Mutations at the interface of a nanobody with an Enterococcus acetyltransferase

The starting design is a 121-residue nanobody modelled against the strands and adjoining loops of Enterococcus [ribosomal protein bS18]-alanine N-acetyltransferase. All structures and binding effects are computed, not measured.

Target: MNKLLNKEELPAKSEELLWQLAEASYQDGSPWTCEQFKQDLAAVDSHYLVLQPMEAFVSYRRVLDEAEIFNLAVLPEKKGQGLGKLLLQAVIQSCQSAGVERIFLEVRVRNFPAQALYLRMGFEIIGRRKNYYSHPQEDALIMEKKVRPASIK

Starting design: EVQLLESGGGLVQPGGSLRLSCAASGFIFHWLLMSWVRQAPGKGPEWVSGILYRSGKKYYADSVKGRFTISRDNSKNTLYLQMNSLRAEDTAVYYCARLGQDGGRLYLDYRGQGTLVTVSS

Backbone model:
């Protein structure tokens, strides 16, 4: 049975494990370097949810009434088992509790499995950024989910 | 490396206008809330205005509402502050800043070196 850990519960040097998971998960490799994961983990306002034993994770940030998901990665052999949905549901609940009204993300236009998951979770396509990604060069779709607001005061 | 570089400050008479610019570069994960913060001589820092990255929603301190307008051009990674109807009390060093949120509190994550605005007769 998978246990969901937050950032503060992760062991030392987790940036290497998160980077390896992202490298394996994304068709074109991790969008972030290991150093970028290290710096983001050290940031005060970054949020991580990790499924043990390091099978999947999501990274995000929120401020005022907006949030953005930066990484959602699932081990290839664990894909198709609802782990991405579980992580997204947890992010959505965390954002609702914090008063977030809109959750945003960017996704490669050819990442059809991720897009399908986001659509099922109530995200909508709201824009497209040309040549946003590299290695290979590719457009990004910008997606938004509106969530029920809590008080922002 | 994150860099925030402010420009557009100067000496202006009361009632005048200035437009501040901030060029942002580097690691961009912190774009969610960009702000202007000012510090008058001998005083603590004061948050002036903020703008959210995706929605463009704008926030202003009461002391500047109706006189200042924040905007951003995400294609140029640039933040602006149009300051109109300037008053002597607006004299300060103005900093472009990236704010984060820890629990219920906003905090100053990173700021530039600032640009001096002096409003004097």
């Amino acid at each position: 049975m998978n246990k969901l850990l937050n950032k503060e519960e992760l062991p030392a040097k987790s940036e290497e494990l998160l980077w390896q998971l992202a490298e394996a998960s994304y068709q074109d490799g991790s969008p972030w370097t290991c150093e970028q994961f290290k710096q983001d983990l050290a940031a005060v306002d970054s949020h991580y949810l990790v499924l043990q034993p390091m099978e999947a994770f999501v990274s995000y940030r929120r401020v005022l009434d907006e949030a953005e998901i930066f990484n959602l990665a699932v081990l290839p052999e664990k894909k198709g088992q609802g782990l991405g949905k579980l992580l997204l549901q947890a992010v959505i609940q965390s954002c609702q509790s914090a008063g977030v009204e809109r959750i945003f993300l960017e996704v490669r236009v050819r990442n059809f499995p991720a897009q399908a998951l986001y659509l099922r979770m109530g995200f909508e396509i709201i824009g497209r950024r040309k040549n946003y990604y590299s290695h290979p060069q590719e457009d990004a779709l910008i997606m938004e989910k509106k969530v029920r607001p809590a008080s922002i005061k | 490396e994150v860099q925030l570089l402010e420009s557009g400050g100067g000496l202006v008479q009361p009632g005048g206008s200035l437009r501040l610019s901030c060029a942002a570069s580097g690691f961009i994960f912190h774009w969610l809330l960009m702000s202007w913060v000012r510090q008058a001589p001998g005083k603590g820092p004061e948050w002036v205005s903020g703008i959210l990255y995706r929605s463009g929603k704008k926030y202003y301190a009461d002391s500047v509402k109706g006189r200042f307008t924040i905007s951003r051009d995400n294609s140029k990674n640039t933040l602006y502050l149009q300051m109109n109807s300037l008053r002597a009390e607006d004299t300060a060093v103005y900093y472009c800043a990236r704010l984060g949120q820890d629990g219920g509190r906003l905090y100053l994550d990173y700021r530039g070196q600032g640009t001096l605005v002096t409003v004097s007769s």

Numbering runs sequentially along each chain, without an antibody scheme. In CDR1, L32 and L33 cover target residues R61 to L64. CDR2 meets the target's acidic D65, E66, E68 and E106, while CDR3 reaches its V44, D45, V63 and L64. All mutations are in the binder, and each candidate is built on and compared with the working design, the best so far.

(1) S55Y and L106I replace a CDR2 serine that hydrogen-bonds to target E66 and a CDR3 leucine resting on target L64. Should both be made, recognition of the target is predicted to deteriorate sharply, so the starting design stays. No reliable pose emerges, leaving no contacts to explain the loss.

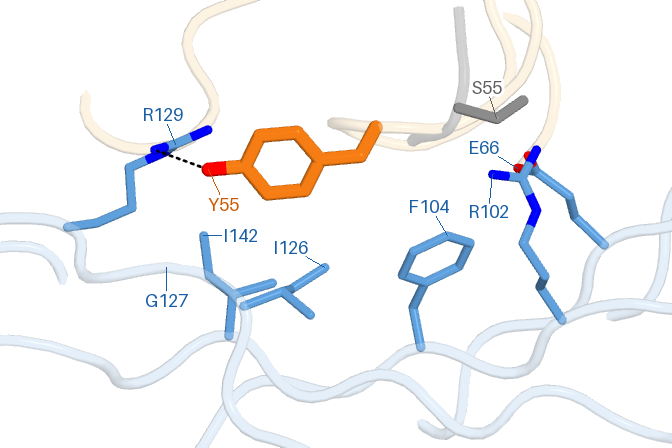
S55Y beside target E66, R102, F104 and R129, with the old side chain gray, the new one orange and target residues blue. Each close-up shows one of several predicted models, with close polar atoms joined by dashes; a bond that most other predictions lack is treated as absent in the text.

(2) F29S removes a CDR1 ring from target W32 and F70, and G100I enlarges a CDR3 glycine that grazes target D45. The variant is predicted to bind better and becomes the working design. S29 still touches F70. I100 takes over target V44 and D45 from binder Y107, and binder R98 gains a salt bridge to D45. This CDR3 rearrangement may supply the gain, though neither mutation is tested alone.

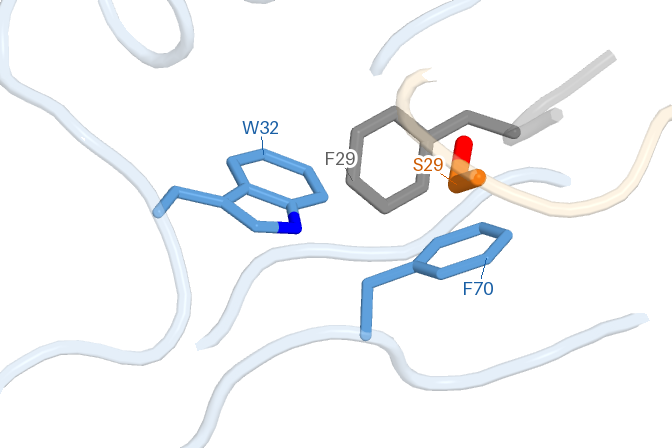
F29S with target W32 and F70.

(3) K57T replaces the CDR2 lysine paired with target D65. Q101M replaces a CDR3 glutamine that lies on target V63 and hydrogen-bonds to the L64 backbone. After both, the binder shows a predicted loss in affinity, and neither is kept. T57 only brushes target E66 and R102, while M101 contacts V63 and L64 without the hydrogen bond. Nonpolar contact probably fails to repay the lost polar interactions.

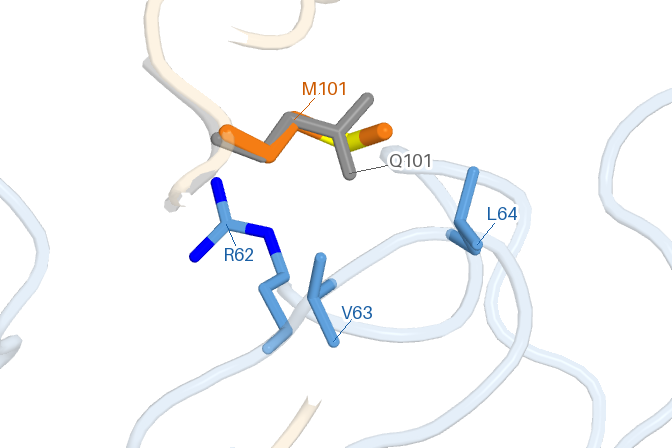
Q101M with target R62, V63 and L64.

(4) I28L alters a CDR1 contact with target W32, Q36 and Q39, and S55F removes the hydroxyl bonded to target E66. Set against the working design, this candidate is a much weaker predicted binder. L28 makes no lasting contact, and F55 lies against target R102, F104 and I126. Losing either original interaction could be responsible.

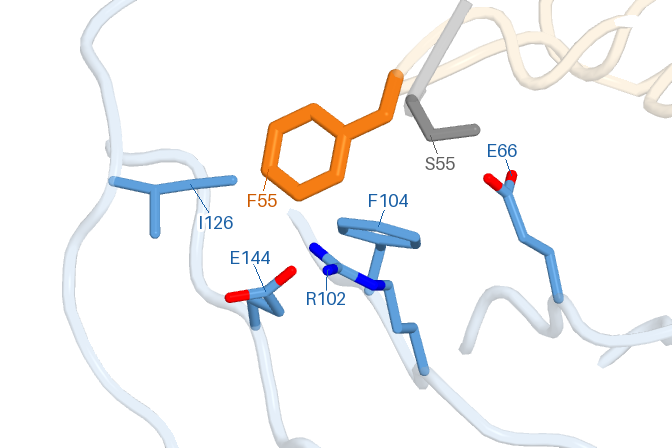
S55F with target E66, R102, F104 and I126.

(5) L32R puts a charge where a CDR1 leucine covers target R61, R62 and V63. Should it be made, recognition is expected to deteriorate, so leucine stays. R32 forms a salt bridge with target E68 but leaves R62, and binder R98 loses its bridge to target D45. A compact hydrophobic side chain seems to fit better beside these target arginines.

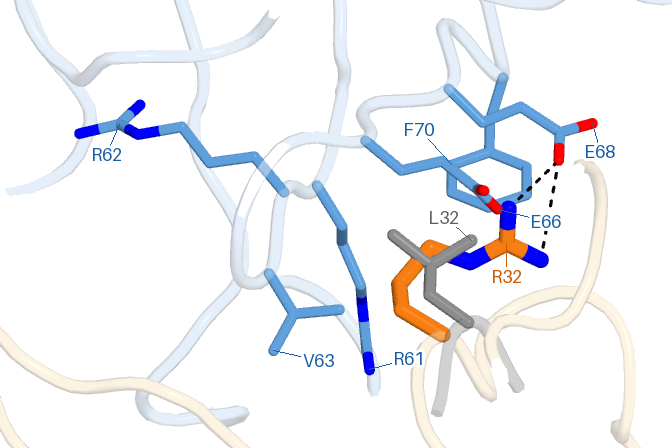
L32R with target R61, R62, V63 and E68.

(6) S55G and L106A trim the side chains that meet target E66 and L64, respectively. The variant is dropped, with far worse predicted binding. Neither new residue holds a stable contact. The missing hydrogen bond and reduced hydrophobic burial may both contribute.

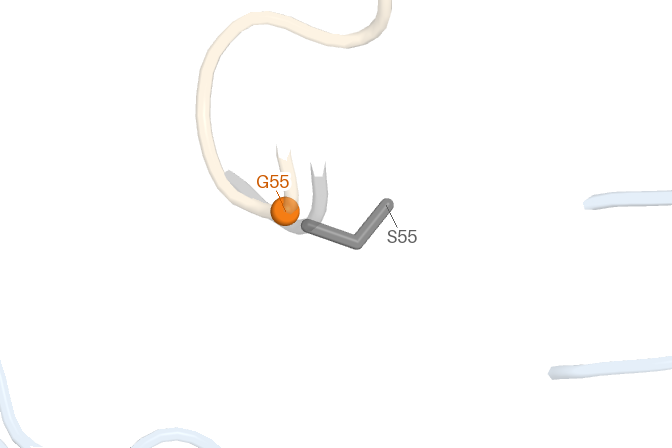
S55G, with the old binder laid onto the new pose and no target residue near enough to draw.

(7) L52I changes the branching of a CDR2 leucine lying against target E66. After this single mutation, the binder shows a large loss in computed affinity, and L52 is retained. I52 still touches E66, but binder I28, S29 and L33 lose contact with target Q36, F70 and L64, respectively. Branching nearer the backbone may disturb how the neighbouring CDR1 sits.

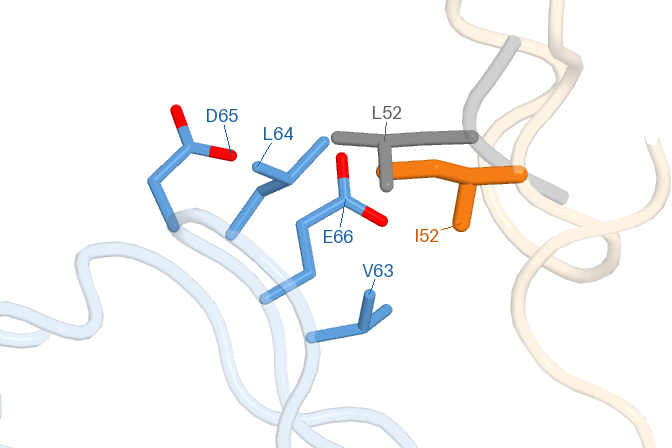
L52I with target V63, L64, D65 and E66.

(8) S55Y and L106V replace the serine bonded to target E66 and the leucine on target L64. Compared with the working design, the variant is modelled as a far weaker binder. Y55 makes a backbone hydrogen bond with E66 and reaches target R102 and F104, while V106 scarcely reaches L64. Poorer cover of L64 is a plausible cost, but it cannot be separated from the tyrosine's effect.

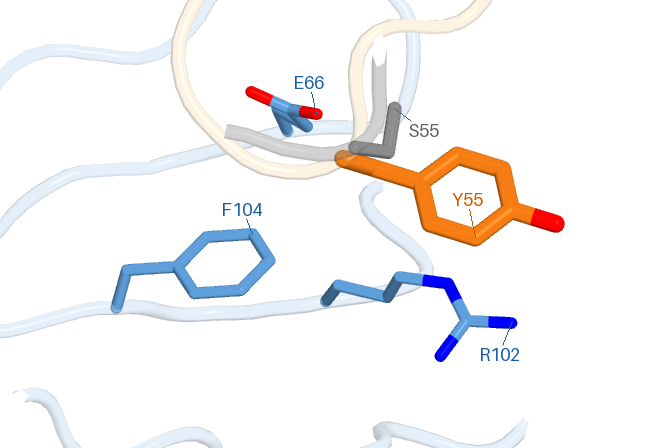
S55Y with target E66, R102 and F104.

(9) S29Y enlarges the serine touching target F70. R54Y replaces a CDR2 arginine that forms salt bridges with target E68 and E106, contacts F104 and I142, and lies near R129. Should both be made, recognition is predicted to improve, and they enter the working design. Y29 keeps F70 and adds packing and a hydrogen bond with target R61. Y54 hydrogen-bonds to both glutamates, preserves the packing and also engages target E66. The added contacts and relief of repulsion from R129 may share the credit.

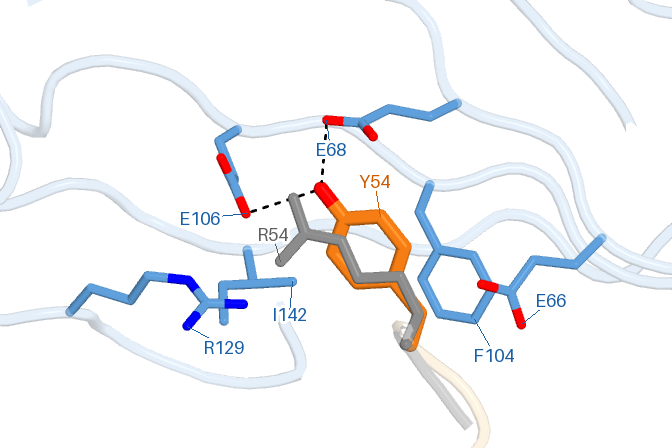
R54Y with target E66, E68, F104, E106, R129 and I142.

(10) S55R lengthens and charges the residue hydrogen-bonded to target E66. The variant brings no predicted gain or loss, so serine stays. R55 keeps the backbone bond, contacts target R102 and F104, and forms a salt bridge with E144. Repulsion from R102 and the lost side-chain bond may cancel these additions. Size alone therefore seems unlikely to explain the earlier results with aromatic residues here.

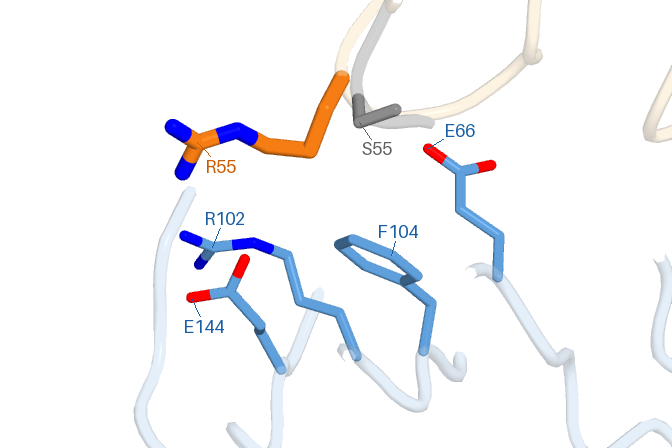
S55R with target E66, R102, F104 and E144.

(11) I28S shrinks the residue on target Q36, and Q101V replaces the glutamine meeting target V63 and the L64 backbone. After these mutations, predicted affinity falls far below that of the working design. S28 has no persistent contact, V101 retains only V63, and binder Y53 and Y54 lose backbone bonds to target E66. As in candidate 3, losing the glutamine's hydrogen bond may contribute.

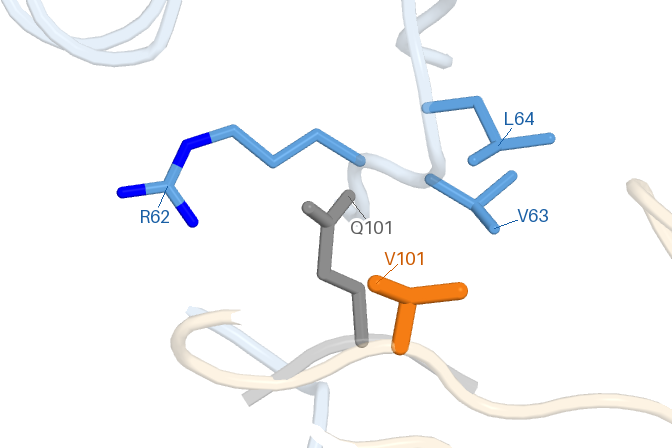
Q101V with target R62, V63 and L64.

(12) I28F places a ring where isoleucine touches Q36 on a target helix. Set against the working design, the variant is a stronger predicted binder and is carried forward. F28 spans target W32, Q36 and Q39. Its broad face probably covers this patch more fully than isoleucine can.

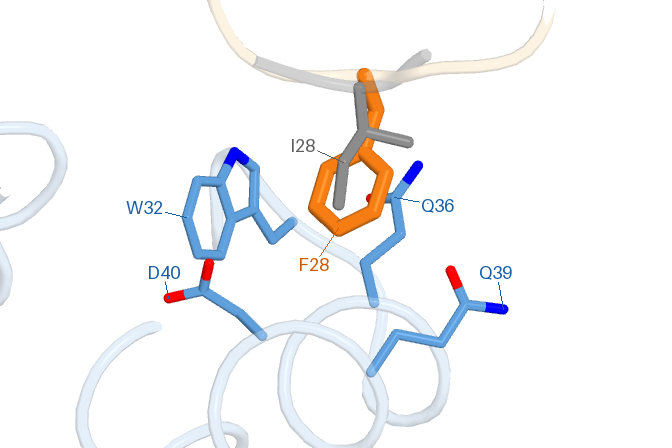
I28F with target W32, Q36, Q39 and D40.

(13) L52K adds a charge at the contact with target E66, and D102E extends a CDR3 residue touching target V44. Should both be made, recognition is expected to deteriorate greatly, so neither is adopted. E102 keeps V44 and K52 gains a salt bridge to target D65. However, binder L33 leaves target L64, and binder Y53 and Y54 lose their backbone bonds to E66. The new charge pair apparently cannot offset poorer seating.

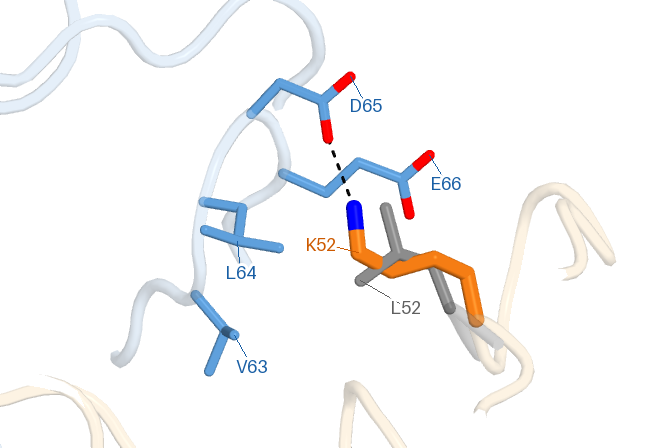
L52K with target V63, L64, D65 and E66.

(14) F28Y adds a hydroxyl to the ring on target W32, Q36 and Q39, and L33W enlarges the leucine on target V63 and L64. The variant is predicted to bind far worse and is dropped. Y28 gains hydrogen bonds with target W32 and D40 but leaves Q39, and W33 loses V63. Binder L32 loses target R61, and the Y53 and Y54 backbone bonds to target E66 disappear. Tryptophan's bulk may displace the loops, although its effect is not isolated.

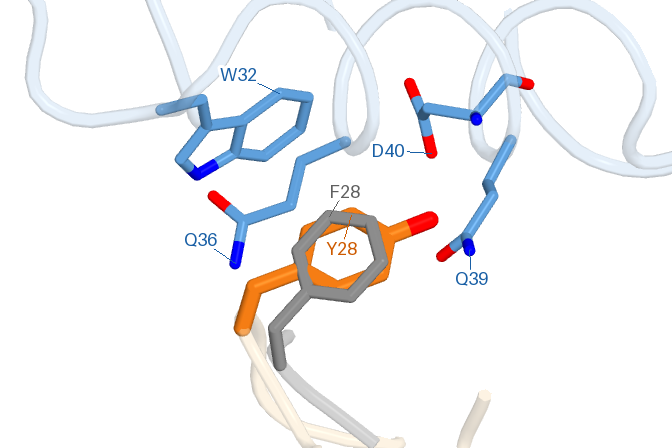
F28Y with target W32, Q36, Q39 and D40.

(15) Y29S removes the ring on target R61 and F70, and L52S shortens the leucine on target E66. After both, the binder shows a loss in modelled affinity, and the working design stands. S29 touches F70 and hydrogen-bonds to R61 but no longer packs against that arginine, while S52 hardly meets E66. Reduced packing at either site is the likely cause.

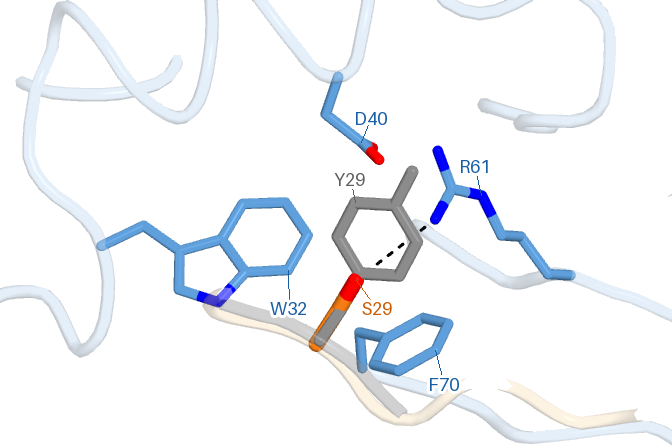
Y29S with target W32, D40, R61 and F70.

The best design overall is candidate 12. It differs from the start by I28F, F29Y, R54Y and G100I, has a confidently modelled interface, and is predicted to bind far better.

Final design: EVQLLESGGGLVQPGGSLRLSCAASGFFYHWLLMSWVRQAPGKGPEWVSGILYYSGKKYYADSVKGRFTISRDNSKNTLYLQMNSLRAEDTAVYYCARLIQDGGRLYLDYRGQGTLVTVSS

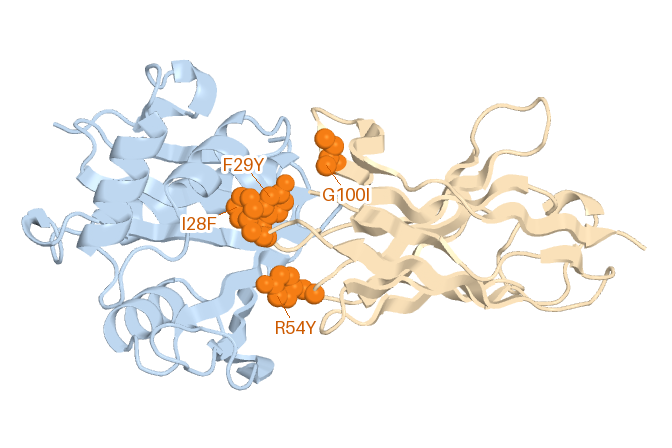
The final complex, with the target pale blue, the binder pale orange and side chains that differ from the start as orange spheres.

The predictions favor aromatic CDR1 residues, with F28 on target W32, Q36 and Q39 and Y29 on R61 and F70, alongside leucines at binder positions 32, 33 and 106 covering target R61 to L64. In CDR2 they favor L52 against target E66, a neutral, hydrogen-bonding Y54 by E68 and E106, and K57 opposite D65. Position 55 accepts serine or arginine. In CDR3 they favor I100 on target V44 and D45, R98 paired with D45, and Q101 bonded to the L64 backbone. Only positions 28, 32, 52 and 55 are varied alone, so the other preferences are less certain.

The predictions disfavor arginine at 32, even a conservative change to isoleucine at 52, and combinations that shorten L106, enlarge L33 or remove the Q101 amide. A new salt bridge appears to offer little when it costs existing packing or hydrogen bonds to target E66.